Researcher: A glutamate on one strand of the target meets both chains of this antibody Fv. The target is an iron ABC transporter substrate-binding protein from an unclassified Picosynechococcus, or possibly one domain of it.

The target sequence is: MANITYVPANKDVIAADGANLREKALQNGVDLYTFGGKLMNCGGVGQCGTCIVEILEGMENLSPKTDFEERRLKRKPPTYRLACQTLAHGDVVVKTKP

The starting antibody is: VH: QVQLVQSGAEVKKPGASVKVSCKAFGYISDNYFIHWVRQAPGQGLEWVGWILPSTGKTKYAQKFQGRVTMTRDTSISTAYMELSRLRSDDTAVYYCARLDIFPEQDKSIVWGQGTMVTVSS VL: DIQMTQSPSSVSASVGDRVTIACRASQDIIKLLNWYQQRPGKAPQLLIYAADKLASGVPSRFSGSGSGTDFTLTINSLQPEDFATYYCQQTYSSVRTFGGGTKLEIK

Structure prediction before any mutation:
């Protein structure tokens, strides 16, 4: 089980091991996108890069960065991930819209 | 800018508890972790745990699990660390601090001034 | 917990010298490592974050390097105010850990 905490929304989500951060955010009403009404939904394939989150705690509990994440986030701090590409295998605190 | 101001020094007997406060001044987001770190005289830094004020979520070092409780009162921007069943080797300066990695929108690491806790018979 | 091992535990050096301090993590922490300076009687102060990024206001004679498990703090041309104790800290795990410290003393 993984406890995924989304901030600033302050949502705690208990999920199965390997839960997708984007899917769990959307299922629980957590807004990942800064652009209102924007539906750049890449379906988890990492093509759009609009689901950027910052990992505040629990980096050790996440799946490795994908090749797309490495390219898209090259100029971002090492704590930045694409929610659609990131699986949680343990507790994590995720900052949306960083 | 953020400033962390801690409560004053404490002298305690073995077996007692101590509760140290850490009040934040300046612009404060409840989404920043407050860490507690201690340092025994002449020794290195030892991480005790953190609290996320926005949710009350905590994490403690295994050594302190069962003896430490971290809480907060967001209405007065104050975090607390309570350490129970004190022993002489708990004598240390206790710091509260903001120690997280600086993301592009969060540019400060801040330490409180420290609180000396002395445990003696 | 991730163990952080600093070496050396102390070093004696003269003003103007170049000093390197090593920090090794017990597992891969990518670049999530900070360096702190602590003068006697004072709270620690951040020098380096994310292994190699200089904190605001820190002189350029300080630099950090490394990734994975092996990290180095370098001080070029030591100044009198640099005689202090230096700590590394990993920020990869939610359970933070510090290195044991390196005391830099005047020769």
């Amino acid at each position: 089980m993984a406890n995924i905490t989304y901030v600033p929304a302050n949502k705690d989500v208990i999920a199965a091991d390997g839960a997708n951060l984007r899917e769990k955010a959307l299922q629980n009403g957590v807004d990942l996108y800064t652009f209102g009404g924007k539906l750049m939904n890449c379906g988890g394939v990492g093509q759009c890069g609009t689901c950027i989150v910052e990992i505040l705690e629990g980096m050790e509990n996440l799946s490795p960065k994908t090749d797309f994440e490495e390219r898209r986030l090259k100029r971002k701090p090492p704590t930045y991930r694409l929610a659609c590409q990131t699986l949680a295998h343990g507790d994590v605190v995720v900052k949306t819209k960083p | 800018q953020v400033q962390l101001v801690q409560s004053g020094a404490e002298v305690k007997k073995p077996g007692a508890s101590v509760k140290v406060s850490c009040k934040a001044f300046g612009y404060i987001s409840d989404n920043y972790f407050i860490h507690w770190v201690r340092q025994a005289p002449g020794q290195g830094l030892e991480w005790v745990g953190w609290i996320l004020p926005s949710t009350g979520k905590t994490k403690y070092a295994q050594k302190f699990q069962g003896r430490v409780t971290m809480t907060r009162d967001t209405s007065i921007s104050t975090a607390y660390m309570e350490l129970s069943r004190l022993r002489s080797d708990d004598t240390a300066v206790y710091y509260c601090a903001r120690l997280d990695i600086f993301p592009e929108q969060d540019k400060s690491i801040v330490w409180g001034q420290g609180t000396m806790v002395t445990v003696s018979s | 917990d991730i163990q952080m091992t600093q070496s050396p535990s102390s070093v004696s050096a003269s003003v103007g010298d170049r000093v390197t301090i090593a920090c090794r993590a017990s597992q891969d922490i990518i670049k999530l490592l900070n360096w702190y300076q602590q003068r006697p009687g004072k709270a620690p102060q951040l020098l380096i974050y994310a292994a190699d990024k200089l904190a605001s206001g820190v002189p350029s004679r300080f630099s950090g390097s490394g990734s994975g498990t092996d990290f180095t703090l370098t001080i070029n041309s030591l100044q009198p105010e640099d005689f202090a104790t230096y700590y590394c800290q990993q920020t990869y795990s939610s359970v933070r850990t510090f290195g044991g410290g390196t005391k830099l003393e005047i020769k």

How do they meet?

Modeller: Every structure and outcome here is a computed prediction, with no experimental check. Numbering runs sequentially along each chain; H: and L: mark the antibody's heavy and light chains, and unprefixed residues are the target's. That glutamate, Glu57, forms a salt bridge with L:Arg96 and a hydrogen bond with L:Ser94, while H:Phe33 and H:Trp50 rest against it. The heavy chain also reaches Asn3, Thr5, Pro8 and Asn10, and the light chain covers Met59, Glu60 and the Pro78 loop.

Researcher: What does H:S54R do in CDR-H2?

Modeller: It comes out far behind the starting design in the prediction. H:Ser54 hydrogen-bonds to Asn10, whereas the arginine variant has no reliable placement on the target. A long, charged side chain may not fit where a small hydroxyl does.

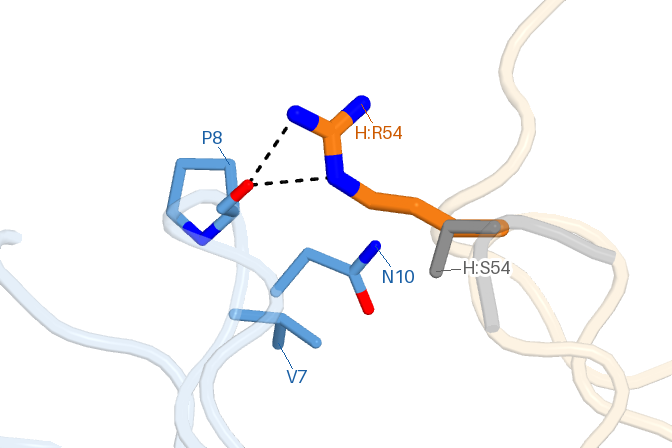
H:S54R is shown near Val7, Pro8 and Asn10, with the old side chain gray, the new one orange and target residues blue. Each close-up shows one of several predicted models, with close polar atoms joined by dashes; the description keeps to bonds found in a majority of the models.

Researcher: And L:L32F, in CDR-L1?

Modeller: That is predicted to destabilize the complex severely. L:Leu32 lies against Met59, Pro78 and Thr79, and with phenylalanine the binding arrangement becomes uncertain. Both are hydrophobic, so the ring's size or shape is the likely problem.

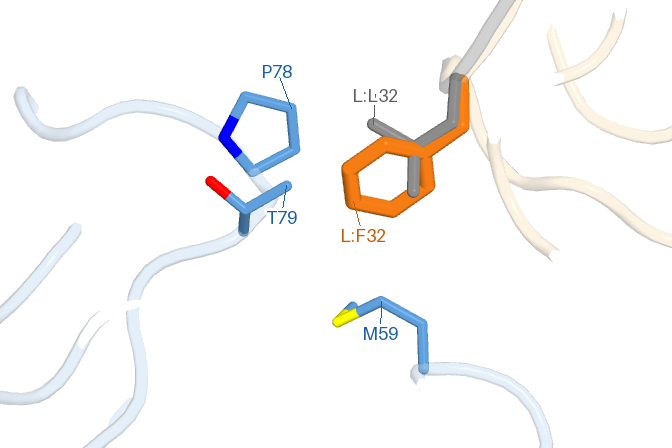
L:L32F is overlaid on the earlier pose beside Met59, Pro78 and Thr79.

Researcher: What about H:S54D?

Modeller: It is predicted to be very damaging, and no trustworthy pose shows what becomes of the bond to Asn10. Since both charges fare badly, this position seems to prefer a small, neutral partner for the asparagine's amide.

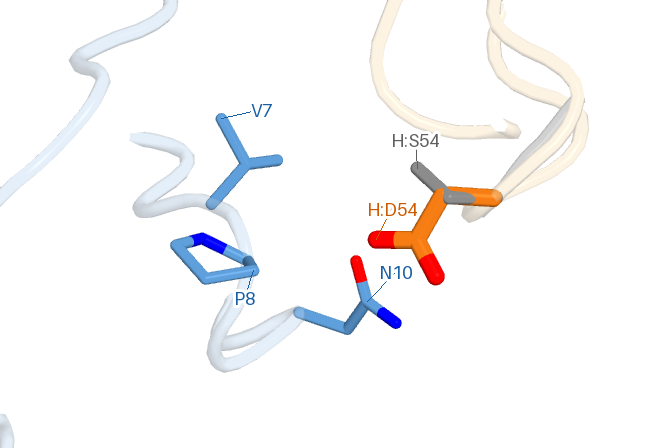
H:S54D is superimposed on the earlier pose near Val7, Pro8 and Asn10.

Researcher: How does H:F33N fare in CDR-H1?

Modeller: It falls far behind in the prediction, so the starting antibody remains the working design. The H:Phe33 ring covers Leu56, Glu57 and Val93. The variant cannot be placed with confidence, plausibly because a small amide is a poor cover for leucine and valine.

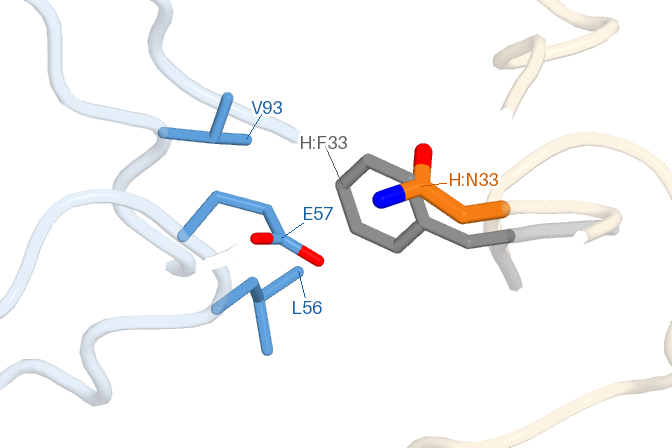
H:F33N is laid over the earlier pose with Leu56, Glu57 and Val93.

Researcher: What happens with H:D30L + H:N31Y in the same loop?

Modeller: The pair is predicted to stabilize the complex and joins the working design. H:Asn31 touches only Pro8, while the larger H:Tyr31 spreads across Val7, Pro8 and Lys95. Neither H:Asp30 nor H:Leu30 makes steady contact. Elsewhere, H:Thr55 loses its packing against Asn10, as does H:Lys57 against Val93. The tyrosine's broader surface could explain the gain, but no variant separates the edits.

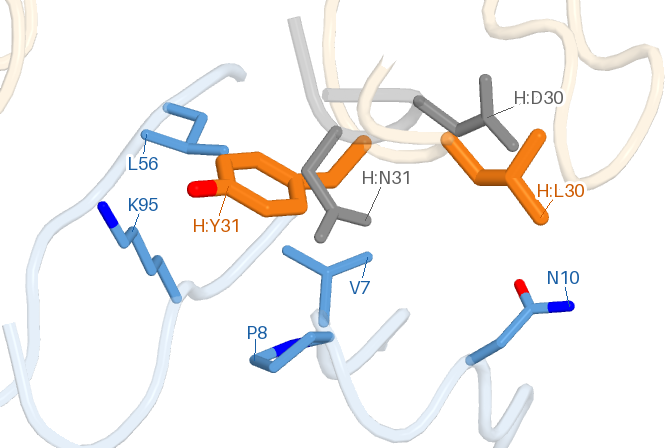
H:D30L + H:N31Y is shown with Val7, Pro8, Asn10, Leu56 and Lys95.

Researcher: And H:Q105S + L:S93L, in CDR-H3 and CDR-L3?

Modeller: Together they are predicted to be highly damaging. In the working design, H:Gln105 hydrogen-bonds to Lys95 and L:Ser93 to Glu60; the variant has no dependable pose. Serine may be too short to replace glutamine, and leucine's side chain cannot hydrogen-bond, so either edit could be responsible.

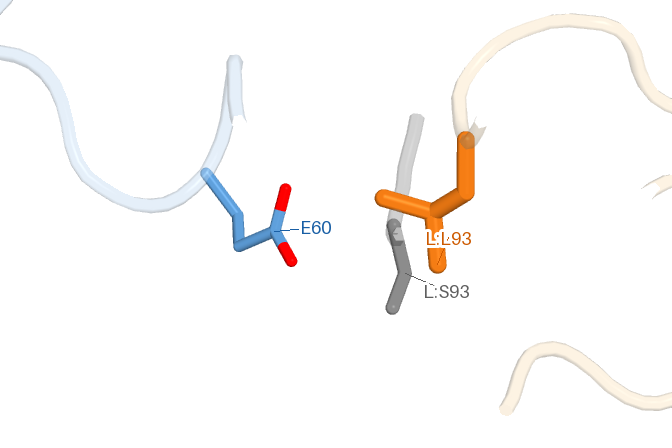
L:S93L appears beside Glu60.

Researcher: What does H:L99R do in CDR-H3?

Modeller: It comes out far ahead in the prediction and is carried forward. H:Leu99 has no steady contact, but H:Arg99 forms a salt bridge with Glu57 and a hydrogen bond to the Leu56 backbone. The close approach of negatively charged H:Asp100 to Glu57 also disappears, so better charge matching probably drives the gain. Packing rearranges too: H:Ile101 replaces H:Phe102 against Leu56, H:Thr55 and H:Lys57 recover their lost contacts, and H:Tyr31 leaves Val7.

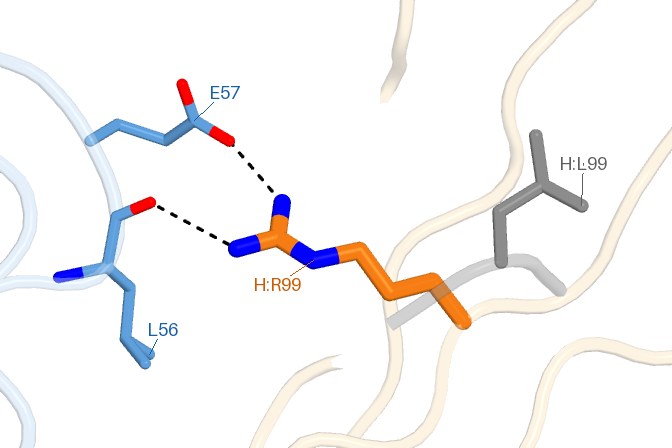
H:L99R is shown with Leu56 and Glu57, the old binder overlaid on the new pose.

Researcher: How about L:I30F in CDR-L1?

Modeller: It is predicted to be tolerated, with no clear gain, and is not kept. Either side chain rests on Pro78, suggesting that this spot accepts different hydrophobic shapes. Added contacts from H:Lys57 to Thr5 and L:Leu32 to Pro78 make no evident difference.

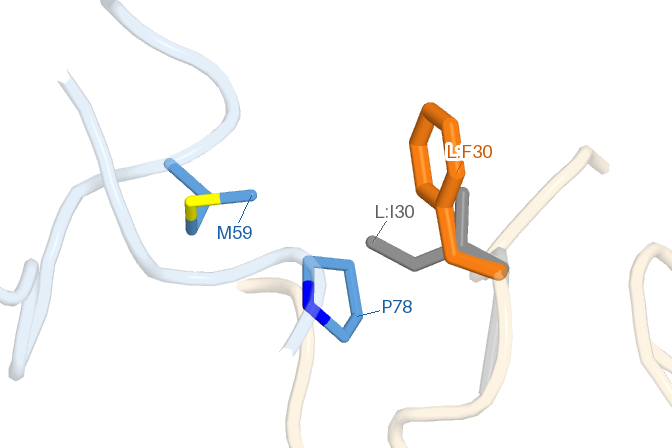
L:I30F is drawn beside Met59 and Pro78.

Researcher: And H:P53M in CDR-H2?

Modeller: That edit is predicted to be advantageous and enters the working design. Neither proline nor methionine holds a contact with the target. However, H:Tyr31 gains hydrogen bonds to Asn10 and the Pro8 backbone, and H:Lys57 bonds to Thr5, while H:Phe33 loses touch with Val93. Removing proline's backbone constraint may let nearby residues settle differently, though the contacts do not establish that.

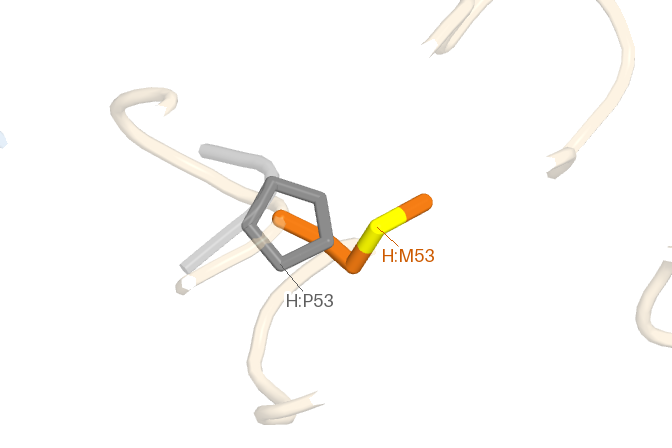
H:P53M is shown with no target residue near enough to draw.

Researcher: What comes of H:W50K, also in CDR-H2?

Modeller: It is predicted to destabilize the complex greatly. H:Trp50 lies against Glu57; lysine keeps that contact and adds a salt bridge, but L:Ser94 loses its hydrogen bond to the same glutamate. With H:Arg99 and L:Arg96 already there, more positive charge may be worth much less than the ring's bulk.

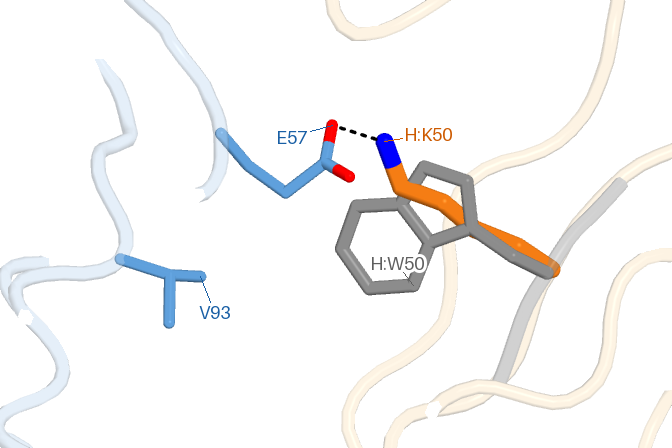
H:W50K appears with Glu57 and Val93.

Researcher: What about H:K57T + L:Y92K, in CDR-H2 and CDR-L3?

Modeller: This variant ends up far behind in the prediction. H:Lys57 hydrogen-bonds to Asn3 and Thr5 and leans on Val93, while L:Tyr92 covers Met59 and Glu60. No convincing pose emerges after the edits. Threonine's short reach or the missing aromatic ring could be the cause, but their effects cannot be separated.

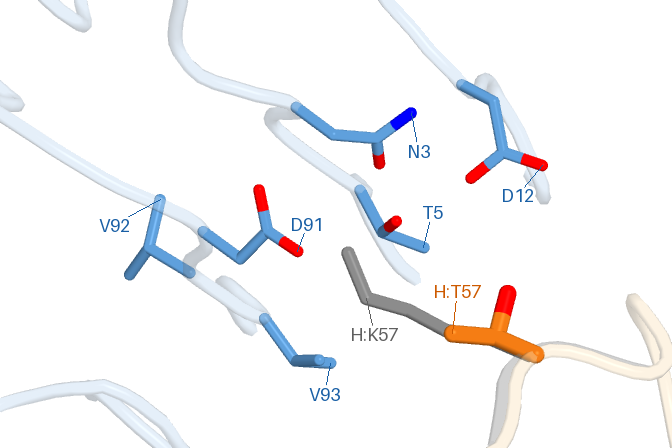
H:K57T is overlaid on the earlier pose near Asn3, Thr5, Asp91 and Val93.

Researcher: And L:L32N, back in CDR-L1?

Modeller: It is predicted to be severely damaging. Leucine sits against Met59 and Thr79, whereas asparagine only grazes them and Pro78. The heavy chain also loses hydrogen bonds from H:Lys57 to Thr5, H:Pro103 to Lys95 and H:Gln105 to Glu54. Taken with the phenylalanine variant, this suggests a need for a medium-sized hydrophobic side chain.

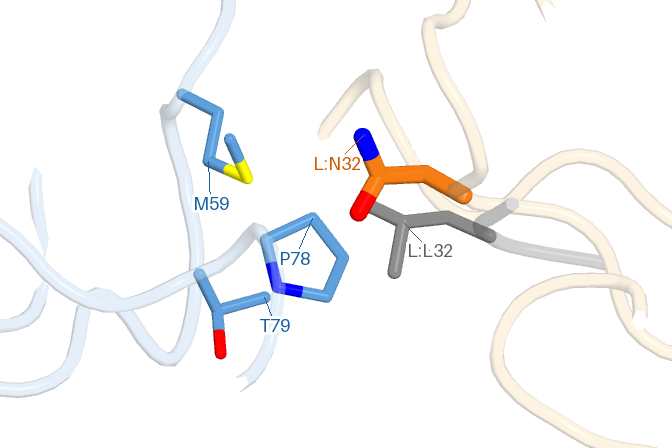
L:L32N is shown against Met59, Pro78 and Thr79.

Researcher: How does H:K57R compare?

Modeller: It comes out about level in the prediction, so lysine stays. Arginine keeps the Thr5 hydrogen bond, merely touches Asn3 instead of bonding to it, and gives up Val93 while forming a salt bridge with Asp91. The gains and losses of these long, basic side chains appear to balance.

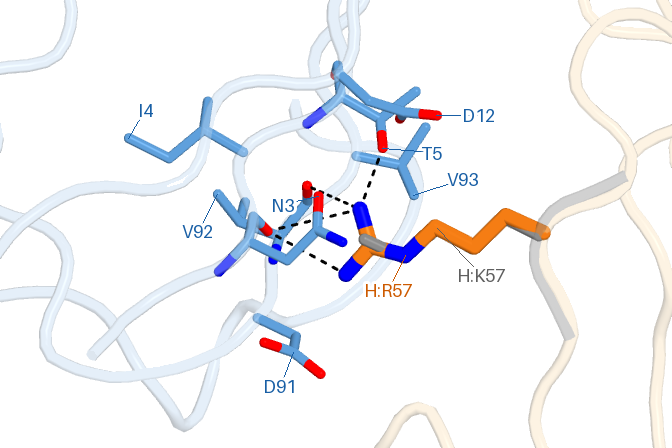
H:K57R is drawn among Asn3, Thr5, Asp91 and Val93.

Researcher: What does L:R96H do in CDR-L3?

Modeller: Histidine is predicted to be tolerated, though it is not adopted. The salt bridge to Glu57 becomes a hydrogen bond. Elsewhere, H:Lys59 pairs with Asp91, H:Ile101 meets Val7 and L:Lys31 meets Pro78, while H:Pro103 loses Lys95 and H:Gln105 loses Glu54. A polar partner may suffice here because H:Arg99 still offsets the glutamate's charge.

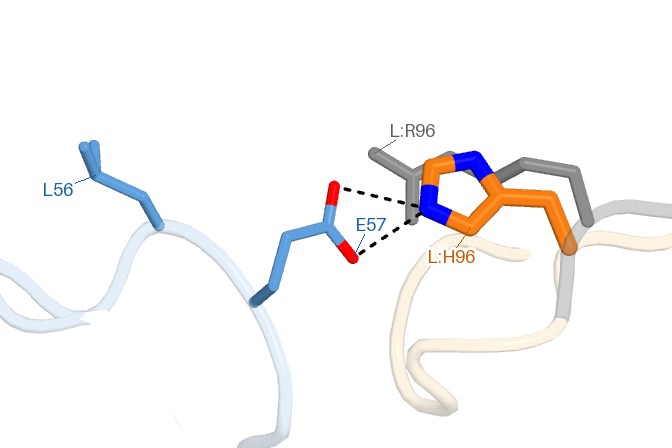
L:R96H appears next to Leu56 and Glu57.

Researcher: And H:F102S + L:S94F, in CDR-H3 and CDR-L3?

Modeller: The combination is predicted to destabilize the complex sharply. H:Phe102 rests on Pro8 and Lys95, but serine only brushes Lys95. L:Ser94 hydrogen-bonds to Glu57, the Gly58 backbone and, through its own backbone, Glu60; phenylalanine replaces that network with packing against Glu57, Gly58 and Asp91. Despite some new contacts elsewhere, the bonds from H:Tyr31 to Asn10 and H:Lys57 to Thr5 also go. Either edit, or both, could account for the loss.

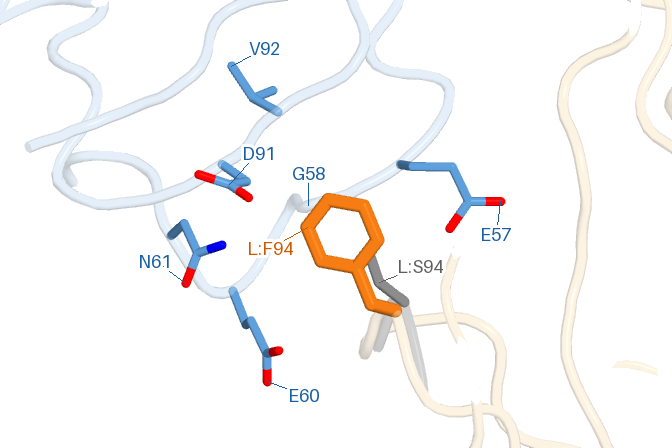
L:S94F is shown with Glu57, Gly58, Glu60 and Asp91.

Researcher: What about H:I101V in CDR-H3?

Modeller: The prediction is essentially unchanged, and isoleucine stays. Both residues contact Leu56 and Lys95 and bond to Lys95 through their backbone, so isoleucine's extra carbon seems dispensable.

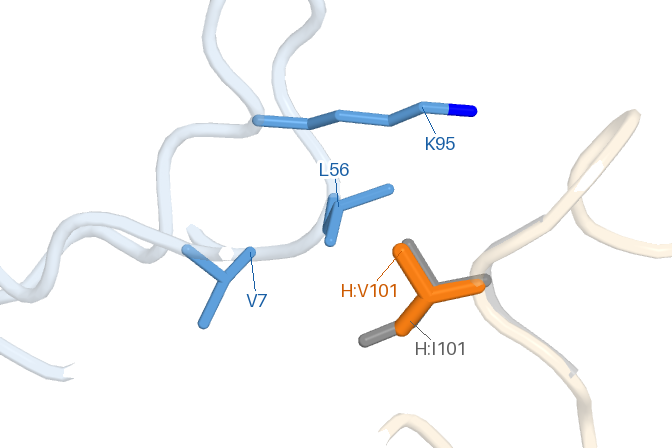
H:I101V is drawn near Val7, Leu56 and Lys95.

Researcher: How does H:L52D fare in CDR-H2?

Modeller: It comes out far behind in the prediction. Leucine only skims Thr5, Val7 and Val93, and aspartate still skims the valines, but the antibody shifts. H:Tyr31 loses its hydrogen bonds to Pro8 and Asn10, and H:Ser54 its bond to Asn10. A charge beside nonpolar side chains may be costly even where contact is light.

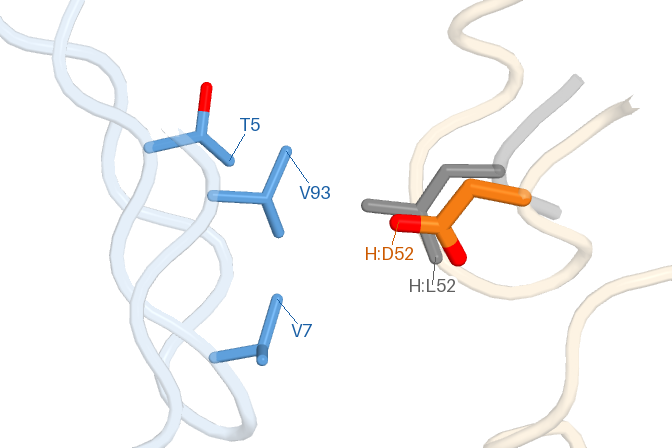
H:L52D appears beside Thr5, Val7 and Val93.

Researcher: Which design is best overall?

Modeller: The one carrying H:D30L + H:N31Y + H:P53M + H:L99R, with the light chain unchanged. It comes out far ahead of the start in the prediction, and its interface is modelled with confidence.

Its sequence is: VH: QVQLVQSGAEVKKPGASVKVSCKAFGYISLYYFIHWVRQAPGQGLEWVGWILMSTGKTKYAQKFQGRVTMTRDTSISTAYMELSRLRSDDTAVYYCARRDIFPEQDKSIVWGQGTMVTVSS VL: DIQMTQSPSSVSASVGDRVTIACRASQDIIKLLNWYQQRPGKAPQLLIYAADKLASGVPSRFSGSGSGTDFTLTINSLQPEDFATYYCQQTYSSVRTFGGGTKLEIK

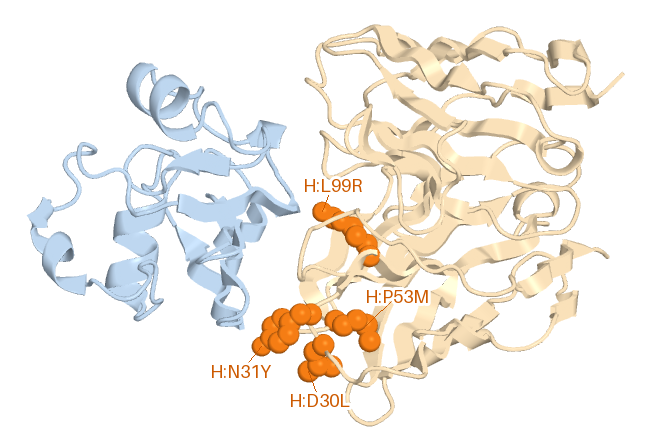
The whole final complex shows the target in pale blue and the binder in pale orange, with side chains that differ from the start as orange spheres.

Researcher: What does this target want from a binder?

Modeller: The predictions favor surrounding Glu57 with a mix of charge, hydrogen bonding and aromatic bulk: arginine at H:99, arginine or histidine at L:96, and the rings of H:Phe33 and H:Trp50. They also favor small, neutral H:Ser54 at Asn10, medium-sized, hydrophobic L:Leu32 at Met59, and methionine over proline at H:53. Evidence from paired edits more tentatively supports aromatics at H:31, H:102 and L:92, serines at L:93 and L:94, and glutamine at H:105. There is room for lysine or arginine at H:57, isoleucine or valine at H:101, and isoleucine or phenylalanine at L:30. The predictions argue against either charge at H:54, an acid at H:52, a bulky or polar residue at L:32, and giving up the rings beside Glu57, even for another salt bridge.